A designed minibinder against bacterial ribosomal protein L29, change by change

The target is the bacterial 50S ribosomal protein L29, a small, mostly helical protein of the large ribosomal subunit; the chain used here may be only one domain of it. The binder is a 66-residue minibinder. All structures and outcomes described here are computed predictions, and none of them has been measured.

Target sequence: MSFVSQIMRKASIVERSEVPTQEKATKFEELVDEAGMIRDRMEASFKRLSSNEMETLGPGRRKEIAQLTETILKLKSKRKEFRSETIH

Starting binder sequence: MSEEEIKALVTKIVDEAKEEAGGDLAKFRELGFDAIKKLEEADPDGELSELVLQLEEAVDDYIENN

Computed backbone of the complex, before any changes:
């Protein structure tokens, strides 16, 4: 299971939970931070790839970094919804 | 932001990274990733999401083609 899938599964669990909307916003903030830390580790690893490793591992690592950025943006959008309105 | 404003800003950011990198692809990758992350982190509510996504696409396109 990819890191993006793991993050989104956690997000789904939070969304379906019965906790208050403001608590959902806090939990989504934690998910944004988690996704950001994973992206930082992948960026550091990507920078250390040699020319040979770049051919083999580079495309996959770049795709994962891009997917994490997209995931962060989705989580931020949902966190904003939880912070600014009553969902129920 | 209009589509024109987004495209202009993406072009500016990418061109600045190309110029600073001076033809060094590894340096461009570092500058490009840093720009994407800084822009995303400066936008806590995701209001600039289209700009961030288009910047990421432009950076990735350059890396893939060079």
């Amino acid at each position: 299971m990819s890191f993006v899938s793991q993050i989104m599964r956690k997000a789904s669990i939070v969304e379906r939970s019965e906790v208050p909307t403001q608590e959902k916003a806090t939990k989504f903030e934690e998910l944004v931070d988690e996704a950001g830390m994973i992206r930082d580790r992948m960026e550091a690893s990507f920078k250390r790839l040699s020319s040979n490793e770049m051919e083999t591992l580079g495309p996959g690592r770049r795709k994962e970094i891009a997917q994490l950025t997209e995931t962060i943006l989705k989580l931020k959008s949902k966190r904003k919804e939880f912070r600014s309105e009553t969902i129920h | 932001m209009s589509e024109e404003e987004i495209k202009a800003l993406v072009t500016k950011i990418v061109d600045e990274a190309k110029e600073e990198a001076g033809g060094d692809l590894a340096k461009f990758r570092e500058l490009g990733f840093d720009a994407i992350k800084k822009l995303e982190e400066a936008d806590p509510d995701g209001e600039l999401s289209e700009l961030v996504l288009q910047l990421e696409e432009a950076v990735d396109d350059y890396i893939e083609n060079n």

The site lies mainly on the target's helices. Phe46, Met54, Ile65, Ala66, Ile72 and Leu73 offer nonpolar surface, and around them sit many basic residues: Arg39, Lys47, Arg62, Lys76, Arg79 and Lys80. Asp40, Glu43 and Glu70 add some negative charge. The starting binder meets this surface with its second helix (Arg29, Glu30, Phe33, Lys37 and Glu40), a loop (Asp43 to Glu47) and its third helix (Ser49 to Ile63). This design was the first template.

The first round joined p.Phe33Val + p.Glu40Trp, and the pair was computed to be strongly unfavorable. In the template, binder Phe33 packed against the target's Phe46 and Ile65, while binder Glu40 formed salt bridges with Arg39 and Lys76 and lay against Ile72. The model found no reliable placement for the variant. Valine is smaller than phenylalanine and tryptophan has no charge to offer those basic residues, so either loss may have contributed. The template stayed.

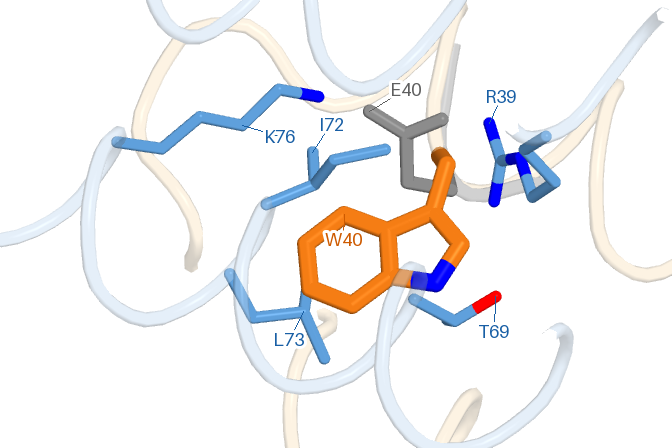
Close-up of p.Glu40Trp laid onto the earlier design's pose, with the old side chain in gray, the new one in orange and the target's Arg39, Thr69, Ile72, Leu73 and Lys76 in blue. Dashes in these pictures mark polar contacts in a single prediction; only those that persist from model to model count as bonds in the text.

Next came p.Phe33Lys + p.Glu40Asp, for which computed binding went down sharply. The changes put a charge where binder Phe33 had met the target's Phe46 and Ile65, and shortened the acid facing Arg39 and Lys76. No dependable pose emerged. A charged lysine probably suits that nonpolar contact poorly, but the share owed to each change is unknown. The template was kept.

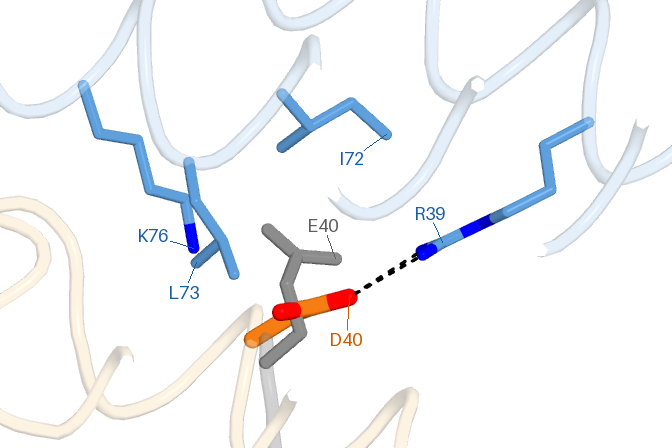
Close-up of p.Glu40Asp with the target's Arg39, Ile72, Leu73 and Lys76.

Round three tested p.Phe33Trp + p.Lys37Glu, expected to be a much weaker binder than the template. Tryptophan keeps an aromatic ring at position 33 but is bulkier. Binder Lys37 had formed a salt bridge with the target's Asp40, and glutamate would bring a like charge there instead. That reversal is a plausible cause, though the pose was too uncertain to show it and the larger ring may also matter. Neither change was carried forward.

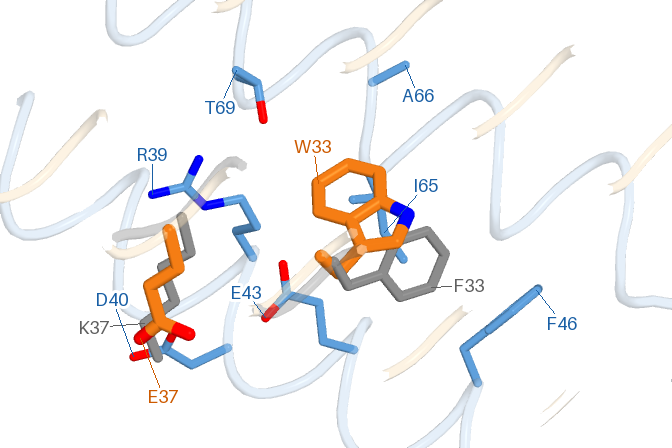
Close-up of p.Phe33Trp + p.Lys37Glu laid onto the earlier design's pose, with the target's Arg39, Asp40, Glu43, Phe46, Ile65, Ala66 and Thr69.

With p.Glu40Asp + p.Glu56Met, the fourth round was predicted to diminish binding by a wide margin. Binder Glu56 had packed on the target's Ala66 and Thr69 and hydrogen-bonded to Thr69; methionine could still pack but could not replace a carboxylate's hydrogen bond. Aspartate at 40 retained the charge on a shorter side chain. The model gave no trustworthy interface, so the two effects cannot be separated. The starting design remained the template.

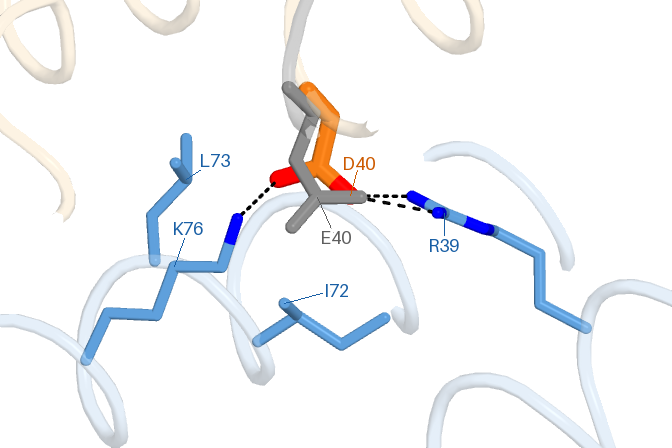
Close-up of p.Glu40Asp, here made alongside p.Glu56Met, with the target's Arg39, Ile72, Leu73 and Lys76.

The fifth round, p.Glu30Lys + p.Leu53Phe, was predicted to be very harmful. Binder Glu30 had rested against the target's Lys47, and binder Leu53 against Glu70 and Leu73. Lysine at 30 would place two positive charges near each other, a likely problem, while phenylalanine at 53 would need more room. The new contacts could not be read with confidence, and the template did not change.

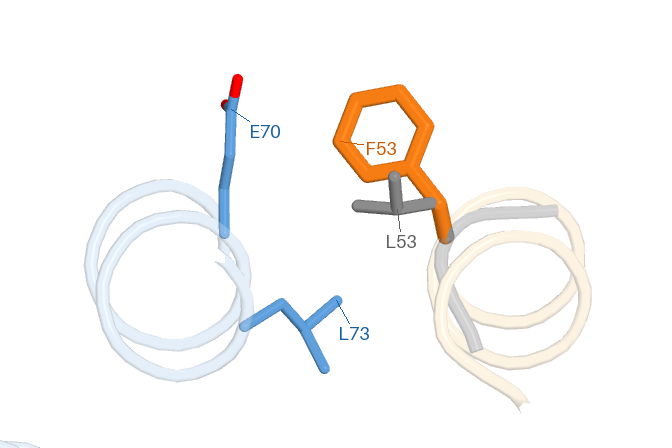
Close-up of p.Leu53Phe laid onto the earlier design's pose, with the target's Glu70 and Leu73.

Round six paired p.Glu47Arg + p.Glu56Leu, and computed binding again fell by a large amount. Binder Glu47 had formed a salt bridge with the target's Lys80, so arginine would set positive against positive. Leucine at 56 would give up the hydrogen bond to Thr69. Charge reversal at 47 is a reasonable suspect, but the pair was never split and its pose was unreliable. Both changes were dropped.

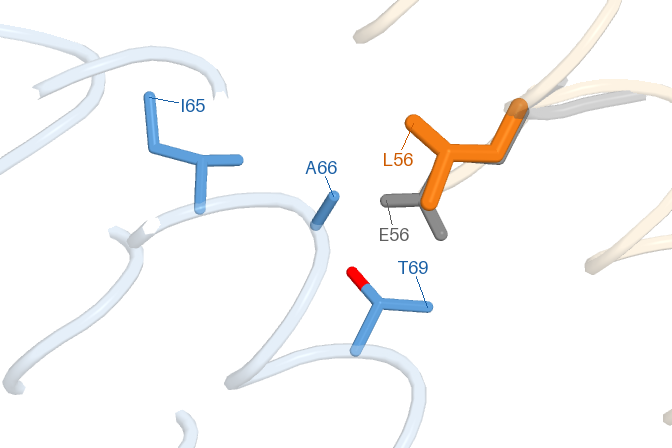
Close-up of p.Glu56Leu laid onto the earlier design's pose, with the target's Ile65, Ala66 and Thr69.

Round seven made p.Glu30Asp + p.Asp45Trp, computed to be strongly unfavorable. Aspartate keeps the negative charge of binder residue 30 near the target's Lys47 but has less reach. Binder Asp45 had packed on Lys80, and tryptophan swaps its small acid for a large uncharged ring. Losing an acid beside a basic residue may have hurt, although no well-defined pose was available to confirm it. The template stood.

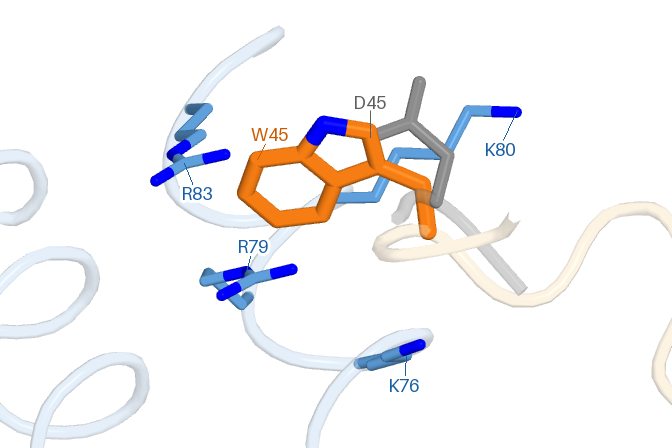
Close-up of p.Asp45Trp laid onto the earlier design's pose, with the target's Lys76, Arg79, Lys80 and Arg83.

In round eight, p.Glu30Lys was made alone, and the result was expected to be a much weaker binder. This isolates the change seen in round five: lysine at 30 is enough, by itself, to cause a large predicted loss. The likeliest reason is repulsion from the target's Lys47, which the original glutamate had touched. The model could not place the variant securely. Glu30 was retained.

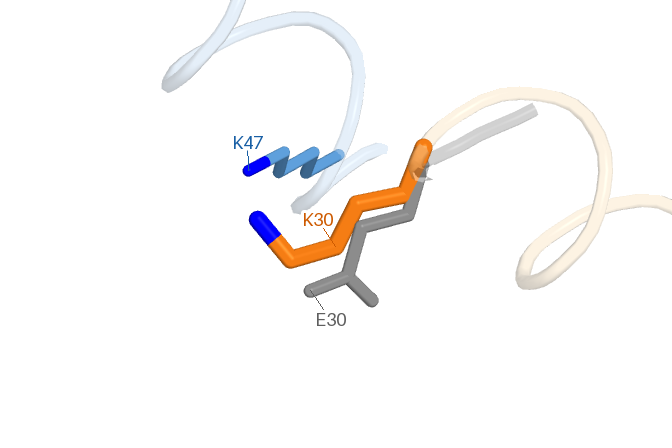
Close-up of p.Glu30Lys laid onto the earlier design's pose, with the target's Lys47.

Round nine combined p.Glu40Val + p.Asp45Glu, and was predicted to diminish binding greatly. Valine can pack but cannot form the salt bridges that binder Glu40 had made with the target's Arg39 and Lys76. Glutamate at 45 keeps the charge near Lys80 on a longer side chain. The missing charge at 40 is the simpler explanation, offered cautiously because the changes came together and the pose was unclear. The template was unchanged.

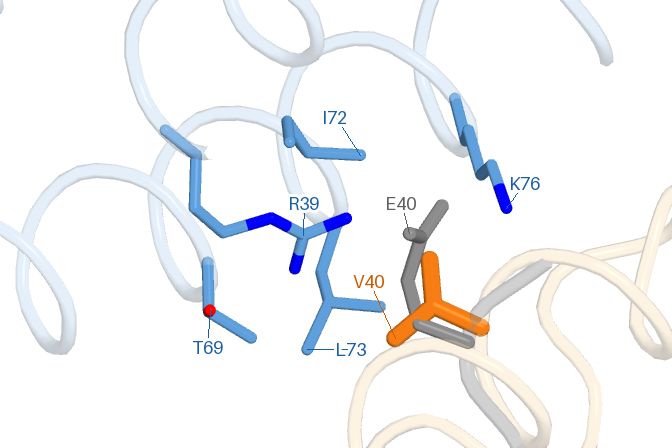
Close-up of p.Glu40Val laid onto the earlier design's pose, with the target's Arg39, Thr69, Ile72, Leu73 and Lys76.

The tenth round, p.Phe33Met + p.Ser49Gln, was also predicted to be very harmful. Methionine is nonpolar but lacks the ring that binder Phe33 had set against the target's Phe46 and Ile65. Binder Ser49 had packed on Leu73, where glutamine is larger and still polar. Loss of the aromatic ring may be part of the answer, but the interface was not confidently modelled. Neither change was adopted.

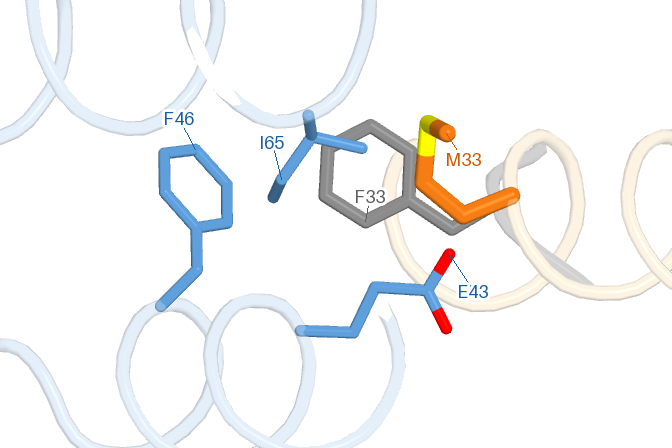
Close-up of p.Phe33Met laid onto the earlier design's pose, with the target's Glu43, Phe46 and Ile65.

Round eleven brought p.Phe33Tyr + p.Glu41Lys, and computed binding went up plainly. Binder Tyr33 kept the contacts with the target's Phe46 and Ile65 and added one with Glu43. Lys41 came only marginally near Asp40 and Lys76. Elsewhere, binder Ile63 gained packing on Phe46 while Leu53 lost its contact with Glu70. Tyrosine retains the ring and adds a polar group, which may suit this mixed spot, but credit belongs to the pair. Both changes entered the new template.

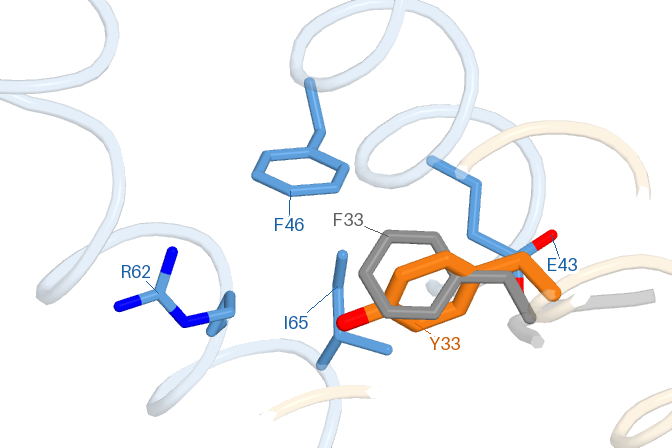
Close-up of p.Phe33Tyr with the target's Glu43, Phe46, Arg62 and Ile65.

Against that template, round twelve tried p.Asp43Met + p.Pro44Glu, computed to be strongly unfavorable. Binder Asp43 had hydrogen-bonded to the target's Lys76 through its backbone; Met43 kept only a marginal contact. Glu44 preserved the backbone hydrogen bond to Arg79 and added a salt bridge with it. Further away, Tyr33 lost Ile65, Glu30 lost Lys47 and Arg29 lost Met54. These losses may outweigh the new salt bridge. The round-eleven template stayed.

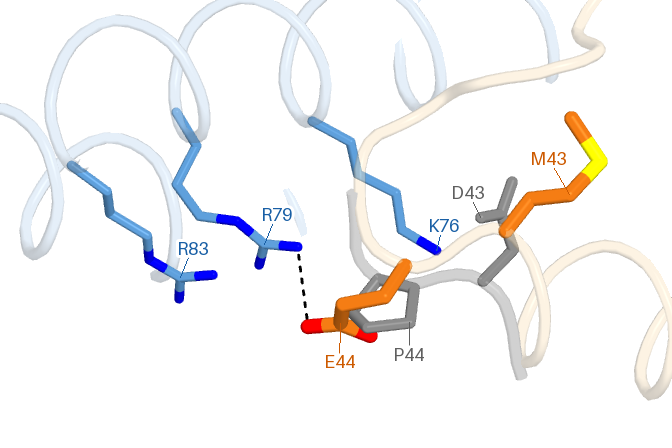
Close-up of p.Asp43Met + p.Pro44Glu with the target's Lys76, Arg79 and Arg83.

Round thirteen made p.Lys41Glu + p.Asp45Gln, expected to be a much weaker binder. The first change restored the starting residue at 41, putting an acid back near the target's Asp40; the second removed the charge of binder Asp45 beside Lys80. Either shift in charge could be unhelpful, but without a confident pose the cause stays open. Lys41 and Asp45 were kept.

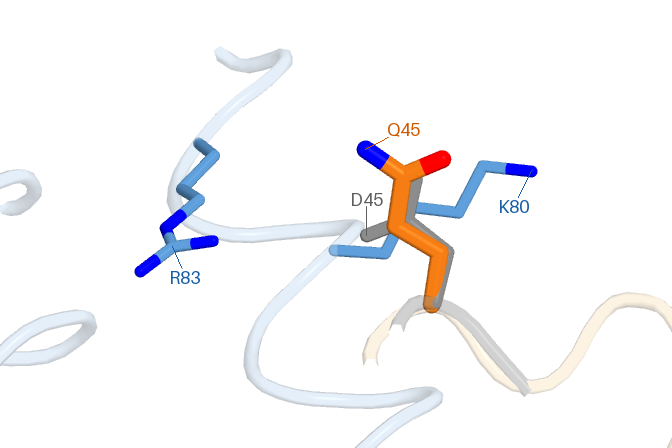
Close-up of p.Asp45Gln laid onto the earlier design's pose, with the target's Lys80 and Arg83.

For p.Tyr33Lys + p.Glu56Leu, round fourteen, computed binding dropped steeply. Here the contacts could be read. Binder Lys33 still touched the target's Glu43 but lost Phe46 and Ile65, and it sat close to the like-charged Lys47. Leu56 kept its packing on Ala66 and Thr69 but lost the hydrogen bond to Thr69. A new salt bridge between binder Arg29 and Glu43 did not rescue the design. Losing the aromatic contacts probably mattered, though the changes were not separated. The template held.

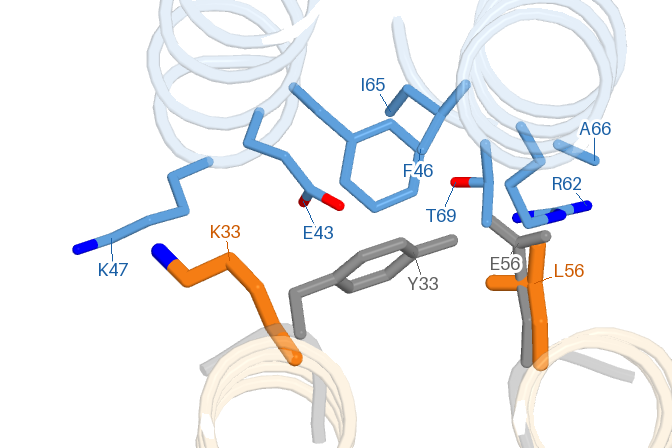
Close-up of p.Tyr33Lys + p.Glu56Leu with the target's Glu43, Phe46, Lys47, Arg62, Ile65, Ala66 and Thr69.

Round fifteen, p.Val52Arg + p.Glu56Asp, was predicted to be very harmful. Binder Val52 had packed on the target's Leu73, a nonpolar contact that a charged arginine would probably serve badly. Aspartate at 56 kept the acid but shortened it. The variant's pose was not settled, so the balance between the two is unknown. Val52 and Glu56 remained.

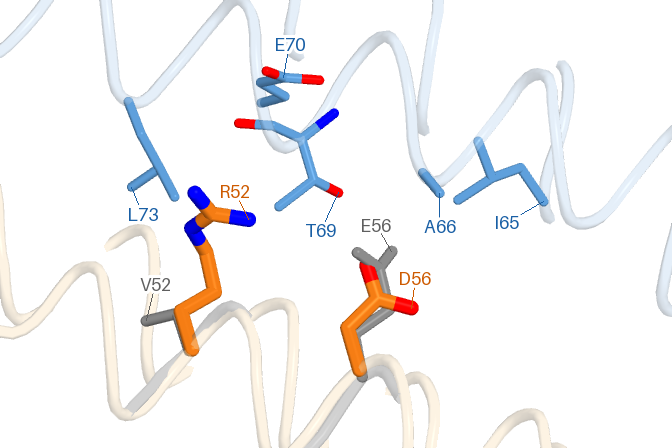
Close-up of p.Val52Arg + p.Glu56Asp laid onto the earlier design's pose, with the target's Ile65, Ala66, Thr69, Glu70 and Leu73.

Round sixteen introduced p.Ile36Val + p.Lys37Thr, together predicted to boost binding plainly. Residue 36 had no steady contact with the target before or after. Binder Lys37 had formed salt bridges with the target's Asp40 and Glu43, whereas Thr37 made a hydrogen bond to Glu43. On paper that is a loss of charge pairing, so the contacts do not explain the gain, and neither change can claim it alone. Both were carried into the template.

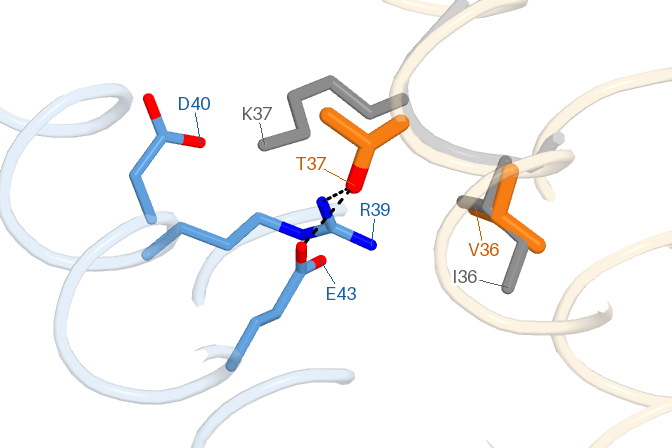
Close-up of p.Ile36Val + p.Lys37Thr with the target's Arg39, Asp40 and Glu43.

Round seventeen made the single change p.Asp60Asn, which was computed to be strongly favorable. Binder residue 60 packed on the target's Arg62 both before and after, so this contact was kept while the negative charge was removed. Binder Asp34 also came close to the like-charged Glu43, which would not be expected to help. The contacts leave the large gain unexplained, but it belongs to this change alone. Asn60 joined the template.

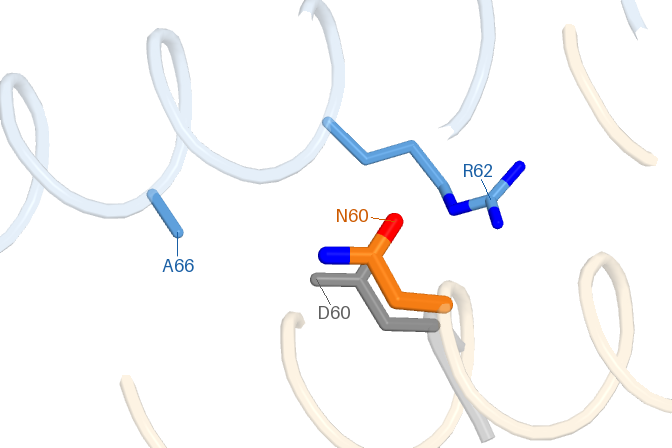
Close-up of p.Asp60Asn with the target's Arg62 and Ala66.

That design was the overall best, and it is predicted to bind far better than the start. It carries p.Phe33Tyr + p.Ile36Val + p.Lys37Thr + p.Glu41Lys + p.Asp60Asn.

Best binder sequence: MSEEEIKALVTKIVDEAKEEAGGDLAKFRELGYDAVTKLEKADPDGELSELVLQLEEAVNDYIENN

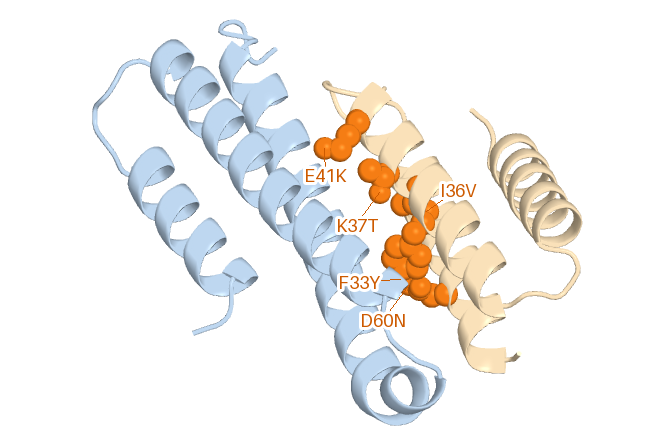
The whole final complex, with the target in pale blue, the binder in pale orange and the side chains that differ from the start as orange spheres.

Taken together, the predictions favor a binder that covers the target's nonpolar surface and sets acids against its basic rim. At binder position 33 they favor an aromatic ring of moderate size, with tyrosine best so far, over Phe46 and Ile65; valine, methionine, lysine and tryptophan all fared badly, though always beside another change. Val52 and Leu53 supply nonpolar packing on Leu73, and the replacements tried there, arginine and phenylalanine, came in losing pairs.

Glutamate is favored at 30, 40 and 56. The clearest warning is against lysine at 30, near the target's Lys47, because it failed alone. At 40, the best design's glutamate pairs with Lys76, and at 56 it pairs with Arg39 and hydrogen-bonds to Thr69; shorter or uncharged substitutes lost in every pair tried. In the loop, Asp45 and Glu47 face Arg79 and Lys80, so keeping acids there looks prudent, although no test isolated either position.

Charge matching is not the whole story. Threonine at 37 (with valine at 36) and asparagine at 60 were favored even though each removed a charge, and only the asparagine was tested alone. Lys41, which pairs with Asp40 in the best design, arrived with Tyr33, so its own value remains uncertain.